The starting design is an 88-residue minibinder aimed at a DNA-binding protein from Flavobacteriaceae. Its second strand pairs with a target strand, and its first helix lies across the neighboring hydrophobic surface.

Target: MNSIKNLERLQLLHFLIKMEQTGSPMELADKLRVGERTAYLLLEQLKDYKAKIAYDRSRKTYFYKNDFELEVSISVAVSNGGQITHLFDGSYFVKG

Starting design: QNHLYIERTDGDDSVAMDIELRPPPDMPRKTLLKMIIDILKAAIEILENILEELEEQEEDNERIMRLIRIIIRVLESIIEELEEELNQ

Computed backbone of the complex, before any changes:
């Protein structure tokens, strides 16, 4: 399983919901480059994280009913004889 | 706010990993544990990708790679403990 790709997909899903531009479930799956089952699982994962998500049939979009705030950062650094190199810095779900 | 800092040193070489999570308010404990586990698994994948990159280099990265493998084992142990807590 690729957990990094799952975080990236959740971040894209979050952005689309926030902008109210997901489309129908089929269109959302296409935008995320996954199957419809995986798109539903990603939506359920956000709901498990306590996002309040609804679907507007007339606008064909998912949207947040309340603000949803989540921040994740991961960094990796090495030190070689006192010289520090950052090998990875990632932030997810942060406003941009 | 959840913060995990892991550092390992061998001689004058060290590797540090810093993970910070600011969850939504009112998150139930079981949901928070599941989220932390997901994040730790992503952290392990990041370290594994770094190992692959270091293996491709011509330089001798064996000490740094060994430290990274130790951090992976620490993360795996933490995940195991959290998974046990979820099943209680």
């Amino acid at each position: 399983m690729n957990s990094i790709k799952n975080l990236e997909r959740l971040q894209l899903l979050h952005f689309l919901i926030k902008m109210e531009q997901t489309g129908s479930p089929m269109e959302l799956a296409d935008k995320l480059r996954v199957g419809e089952r995986t798109a539903y699982l990603l939506l359920e994962q956000l709901k498990d994280y306590k996002a309040k998500i609804a679907y507007d049939r007339s606008r064909k979009t998912y949207f947040y009913k309340n603000d949803f705030e989540l921040e994740v950062s991961i960094s990796v650094a090495v030190s070689n004889g006192g010289q520090i190199t950052h090998l990875f810095d990632g932030s997810y779900f942060v406003k941009g | 706010q959840n913060h995990l800092y892991i550092e390992r040193t061998d001689g004058d070489d060290s590797v540090a990993m810093d993970i910070e999570l600011r969850p939504p308010p009112d998150m139930p404990r079981k949901t928070l544990l599941k989220m932390i586990i997901d994040i730790l698994k992503a952290a392990i994948e990041i370290l594994e990708n770094i190992l692959e990159e270091l293996e491709e280099q011509e330089e001798d990265n064996e000490r740094i790679m060994r430290l990274i493998r130790i951090i992976i084992r620490v993360l795996e142990s933490i995940i195991e403990e959290l998974e046990e807590e979820l099943n209680q």

Backbone hydrogen bonds join the binder's D12, S14, A16, D18, E20 and R22 to the target's E71–G81 stretch. In the binder's first helix, M35, I39, I46, L47 and I50 cover target side chains including Y49, V72, I74, V76 and F88.

All structures and binding changes here come from computer prediction, not laboratory measurement. Each mutant is made from the running best and compared with it, and mutations carry forward only when it is replaced.

## Mutant 1

What does D13→L + L47→F do?

Result: Computed binding is essentially unchanged. The binder's L13 leans on target N80, which aspartate only grazed, and F47 meets target V76 as leucine did. The starting design stays.

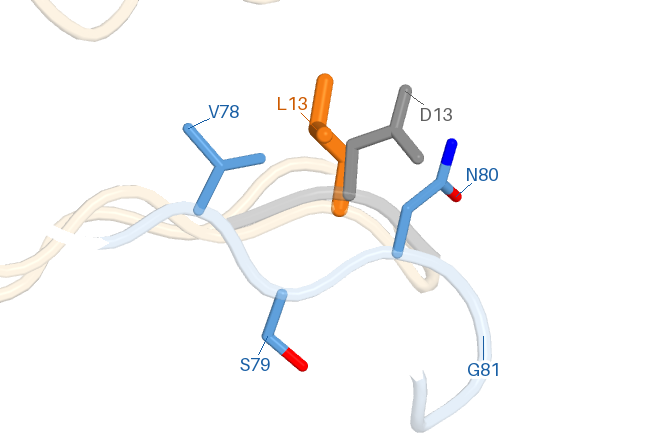
D13→L near target N80, with the old side chain gray, the new one orange and target residues blue. Dashes in these pictures mark polar contacts in a single prediction; only those that persist from model to model count as bonds in the text.

## Mutant 2

How does V15→H + A16→S fare?

Result: The pair is predicted to destabilize the complex severely, and no reliable binding mode emerges. Both positions lie in the binder's pairing strand, near target V76–V78. More polar side chains may suit that nonpolar stretch poorly, but neither mutation is tested alone.

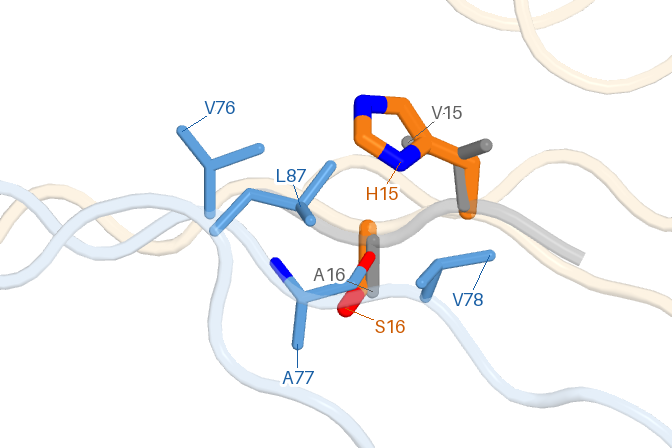
V15→H + A16→S beside target V76, A77 and V78.

## Mutant 3

What follows from L21→V + D38→E + I46→M?

Result: Computed binding holds about level. The binder's E38 loses aspartate's hydrogen bond to target Y49, and M46 keeps only target I74 as a close partner, while V21 remains peripheral. New hydrogen bonds to target G81 and G82 may compensate. Nothing carries forward.

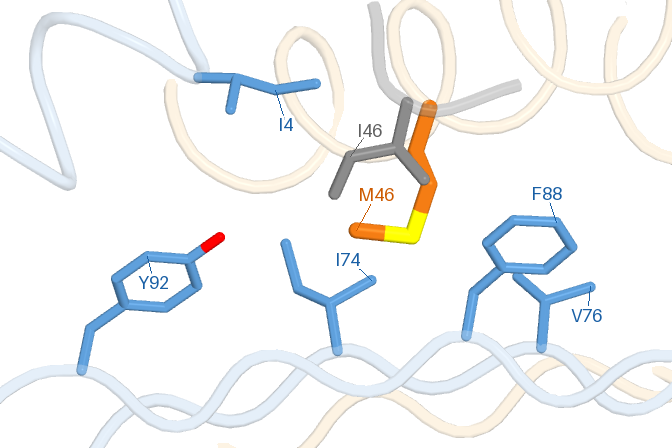
I46→M among target I4, I74 and F88.

## Mutant 4

Does R22→H + L47→M make a difference?

Result: Predicted stability hardly moves, so the starting design remains. The binder's H22 preserves backbone pairing with target E71, which needs no particular side chain, and M47 offers target V76 another hydrophobic partner.

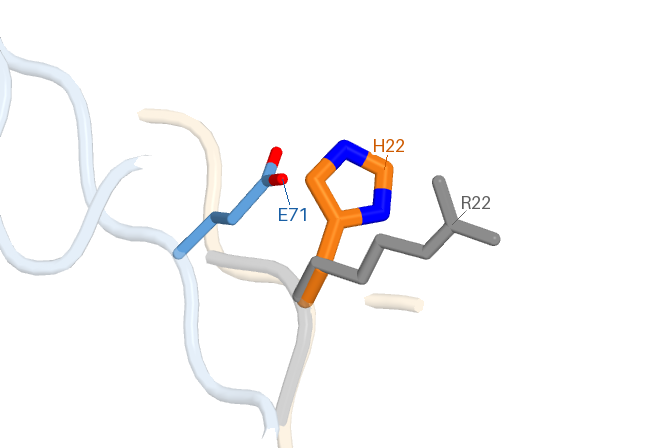
R22→H opposite target E71.

## Mutant 5

What about T31→P + K41→D?

Result: The pair is predicted to stabilize the complex and becomes the running best. Early in the binder's first helix, position 31 trades contact with target Y49 for K50, and proline's rigidity may steady that turn. Position 41 only brushes target S3, before and after. Binder R22 also gains a salt bridge to target E71, although mutant 1 has that bridge without benefit.

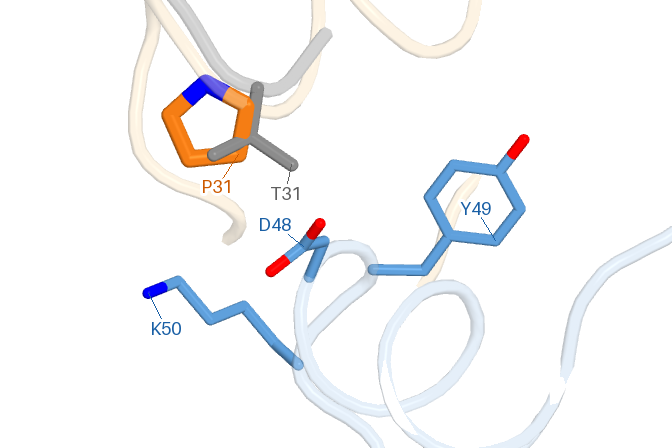
T31→P beside target D48, Y49 and K50.

## Mutant 6

How does the complex respond to P23→G + I64→F?

Result: Computed binding stays about the same, and neither mutation is kept. The binder's loop position 23 remains marginal. F64, in its second helix, reaches target S79 as well as V78, to no evident advantage.

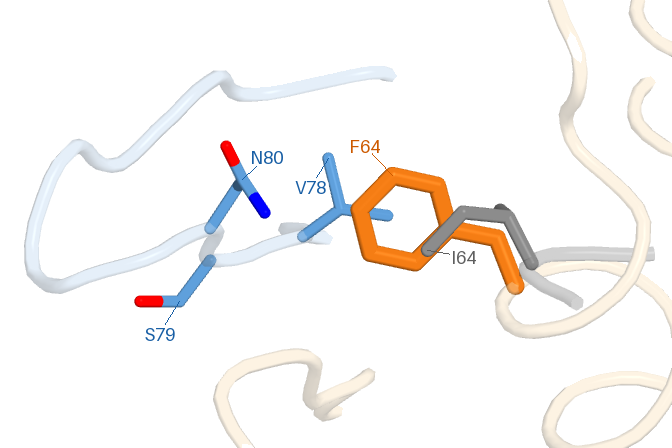
I64→F near target V78 and S79.

## Mutant 7

What is the effect of P24→Y + I39→M?

Result: Computed binding goes down sharply. The binder's P24 rested against target F68, whereas tyrosine only skims target D67 and E69. M39 retains target V72 and adds L7. Losing the loop's proline is a plausible cause, though methionine could also fit poorly.

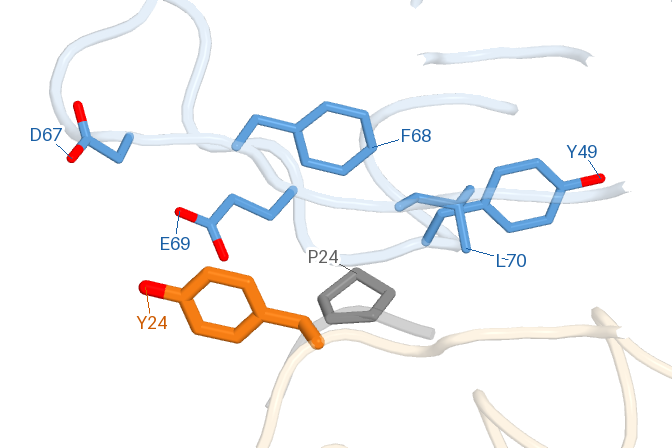
P24→Y near target D67, F68 and E69.

## Mutant 8

Where does E20→T + D41→K + S77→R lead?

Result: Predicted stability is much as before, so the running best stands. The binder's T20 keeps the backbone bond to target S73, and its position 77 makes no lasting target contact. Restoring lysine at 41 has no apparent cost, hinting that P31 matters more in mutant 5.

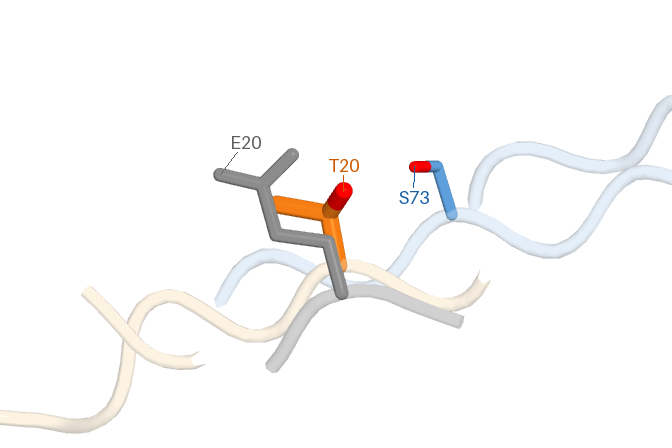
E20→T opposite target S73.

## Mutant 9

How does D13→Y + I46→Y compare?

Result: This mutant is predicted to destabilize the complex. The binder's Y13 gives up the hydrogen bond to target N80 that aspartate makes in the running best. Y46 keeps target I4, I74 and F88 and adds a hydrogen bond to Y92, yet binder P31 slips off target K50. The larger ring may nudge the helix out of place.

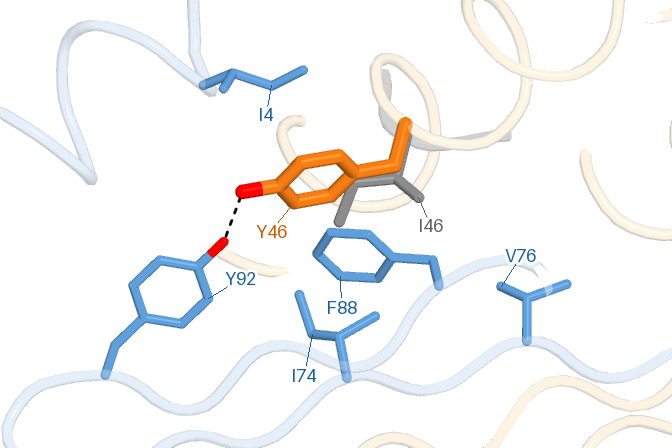
I46→Y among target I4, I74, F88 and Y92.

## Mutant 10

What happens with D13→K + D38→M?

Result: Computed binding goes up, making this the running best. The binder's K13 still hydrogen-bonds to target N80. M38 exchanges hydrogen bonds with target Q45 and Y49 for nonpolar contact with L10 and Y49. That patch may prefer a hydrophobic side chain to a partly buried charge, though K13 could contribute too.

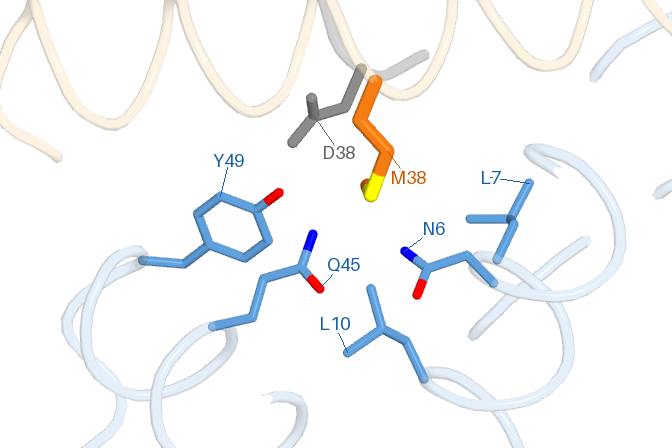
D38→M near target L10, Q45 and Y49.

## Mutant 11

What does M35→W + I39→W bring?

Result: A large destabilization is predicted. The binder's W35 shifts from target L70 to V72, and W39 spreads from V72 onto L7, I74, Y92 and F93. Meanwhile, binder M38, A42 and E45 lose contact with target L10, S3 and N2, respectively. The bulky rings probably wedge the helix away.

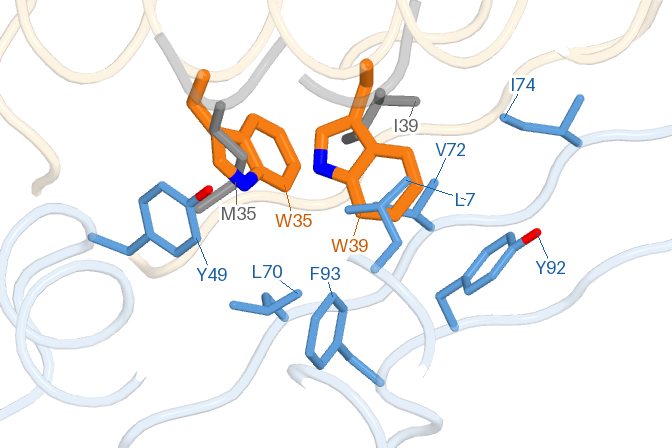
M35→W + I39→W near target Y49, L70, V72 and Y92.

## Mutant 12

How does S14→A + P23→F turn out?

Result: Computed binding goes down. The binder's A14 retains its backbone bond to target S79, and F23 stays as peripheral as proline. Binder E45 loosens against target S3, but the contacts offer no clear explanation.

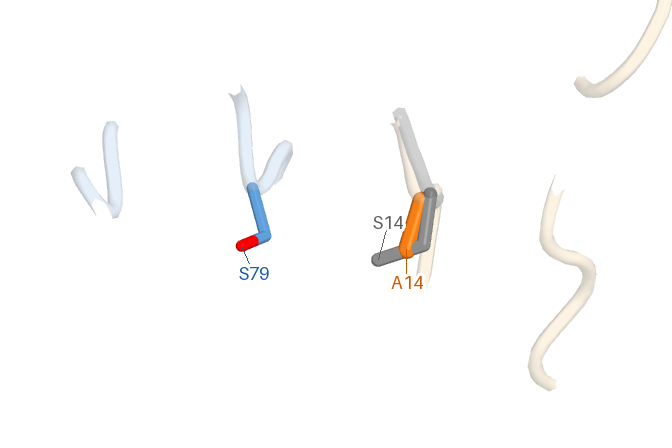
S14→A opposite target S79.

## Mutant 13

What comes of A43→I + I46→S?

Result: The complex is predicted to be far less stable. The binder's I43 gains contact with target I74, but S46 largely abandons target I4, I74 and F88, and binder I50 leaves target V76. Small, polar serine probably leaves a hydrophobic site unfilled.

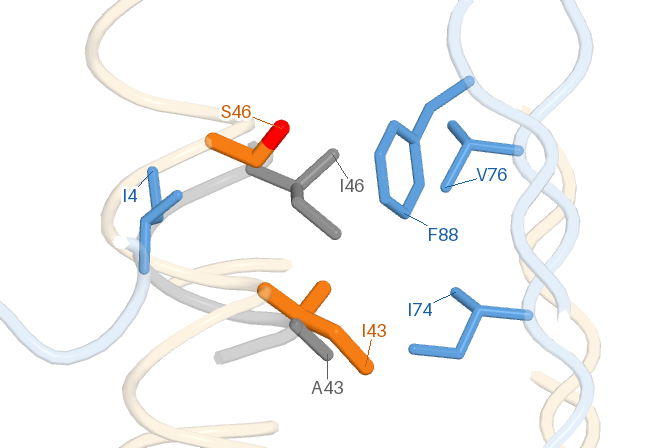
A43→I + I46→S near target I4, I74 and F88.

## Mutant 14

What changes with P31→V + A42→G?

Result: Computed binding falls steeply. The binder's V31 settles against target Y49, while G42 lacks the methyl group that met target S3 and I4. Glycine also tends to weaken helices, though the loss of proline may share the blame.

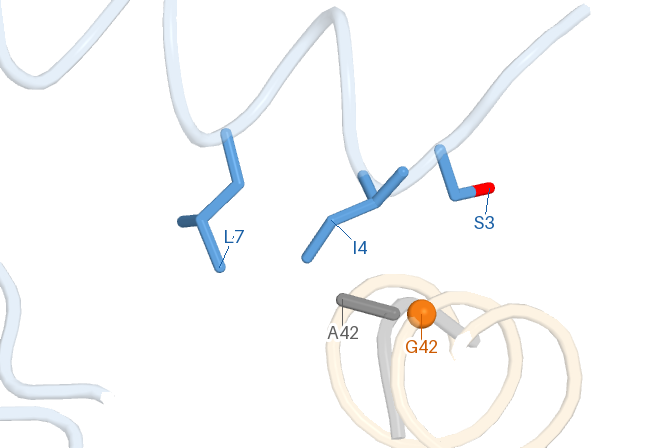
A42→G beside target S3, I4 and L7.

## Mutant 15

Does D18→E + P23→A shift the prediction?

Result: Computed binding is about even, and the running best is retained. The binder's E18 conserves both the charge and the backbone bond to target S75, while A23 stays at the fringe, near target E69 and L70.

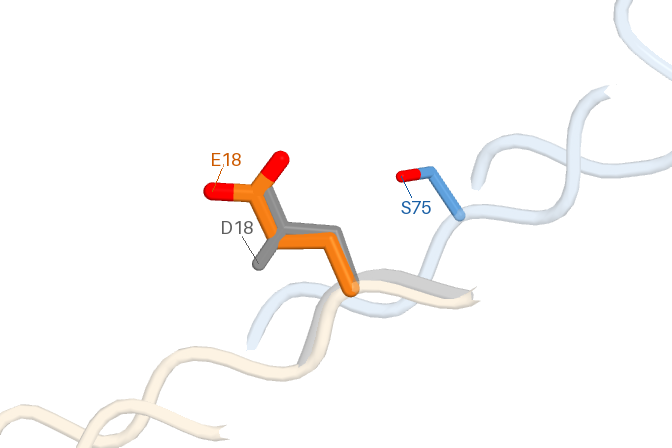
D18→E opposite target S75.

## Mutant 16

How does R22→K + L47→I + I64→Y perform?

Result: These mutations are predicted to stabilize the complex, and all join the running best. The binder's K22 adds side-chain contact with target E71, and I47 still covers target V76. Y64 stays on target V78 and hydrogen-bonds to the S79 backbone, which phenylalanine's side chain in mutant 6 cannot do. Binder M17 and A43 also close in on target V76 and I74. No single mutation can be credited.

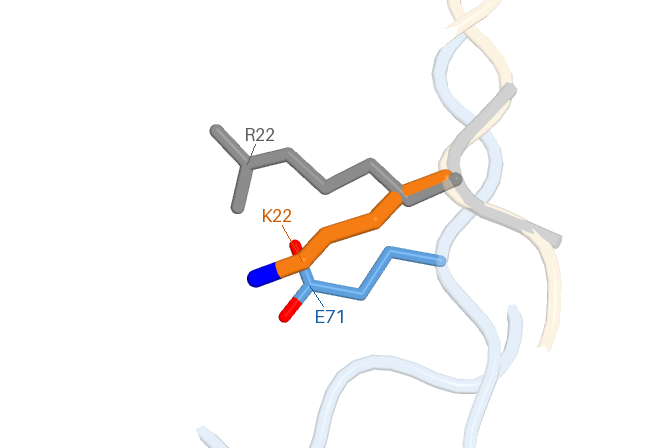
R22→K opposite target E71.

## Mutant 17

What does I39→R + I46→A do?

Result: Computed binding drops drastically, leaving no trustworthy arrangement of the complex. The binder's isoleucines covered target V72, I4, I74 and F88. Arginine presumably brings charge into this nonpolar surface, while alanine is likely too short to fill its site.

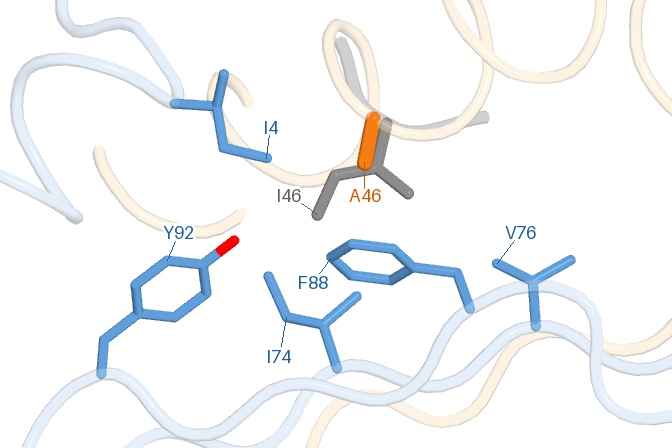
I46→A among target I4, I74 and F88.

## Mutant 18

What is the outcome of D12→E + P24→V + A42→G?

Result: The mutant is predicted to destabilize the complex greatly. The binder's E12 keeps its backbone bond to target G81, but V24 lets go of target F68 and L70, and G42 loosens from target S3. Binder P28 and P31 also leave target K50. Mutants 7 and 14 likewise cast suspicion on positions 24 and 42.

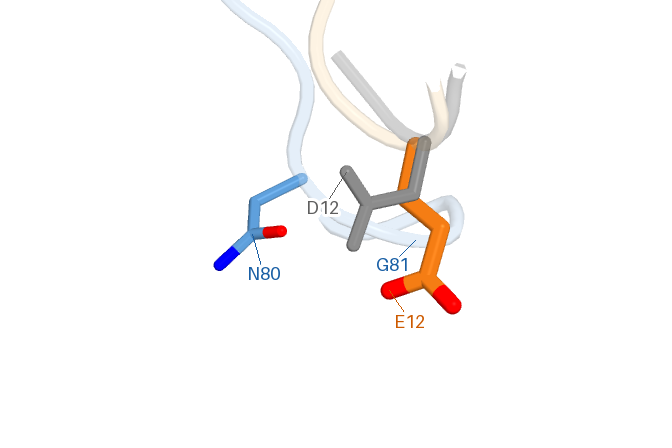
D12→E near target N80 and G81.

## What this target wants

The overall best is mutant 16, predicted to bind far better than the start, with a confidently modelled interface. It carries D13→K + R22→K + T31→P + D38→M + K41→D + L47→I + I64→Y.

Final design: QNHLYIERTDGDKSVAMDIELKPPPDMPRKPLLKMIIMILDAAIEIIENILEELEEQEEDNERYMRLIRIIIRVLESIIEELEEELNQ

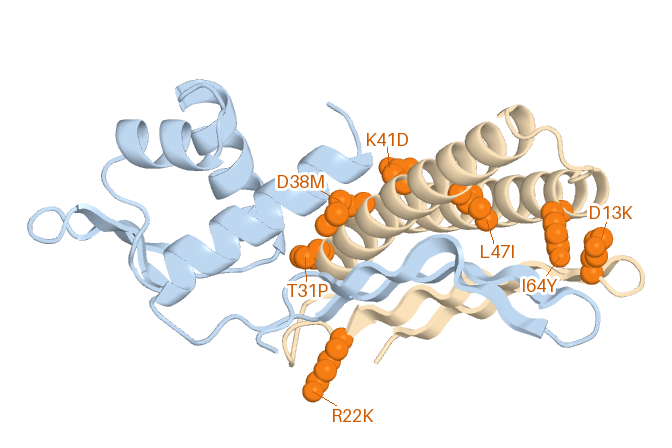
The final complex, with the target pale blue, the binder pale orange and side chains that differ from the start as orange spheres.

The predictions favor a binder strand paired along target E71–G81, with some side-chain freedom at binder positions 18, 20 and 22. Beside it, they favor medium-sized hydrophobic residues: binder M35 and M38 at target Y49, I39 at V72, I46 among I4, I74 and F88, and I47 and I50 at V76. Binder position 47 accepts several nonpolar shapes.

Around the edges, the favored design has binder P24 against target F68 and L70, P31 by K50, a small A42 against S3, a hydrogen-bonding residue at 13 for N80, and Y64 reaching the S79 backbone.

Because the mutations come in groups, the warnings are inferences. The predictions argue against paired tryptophans at binder positions 35 and 39, charge at 39, small residues or tyrosine at 46, glycine at 42, replacing P24, and making 15 and 16 polar together. Added contacts seem to help only when the rest of the interface stays seated.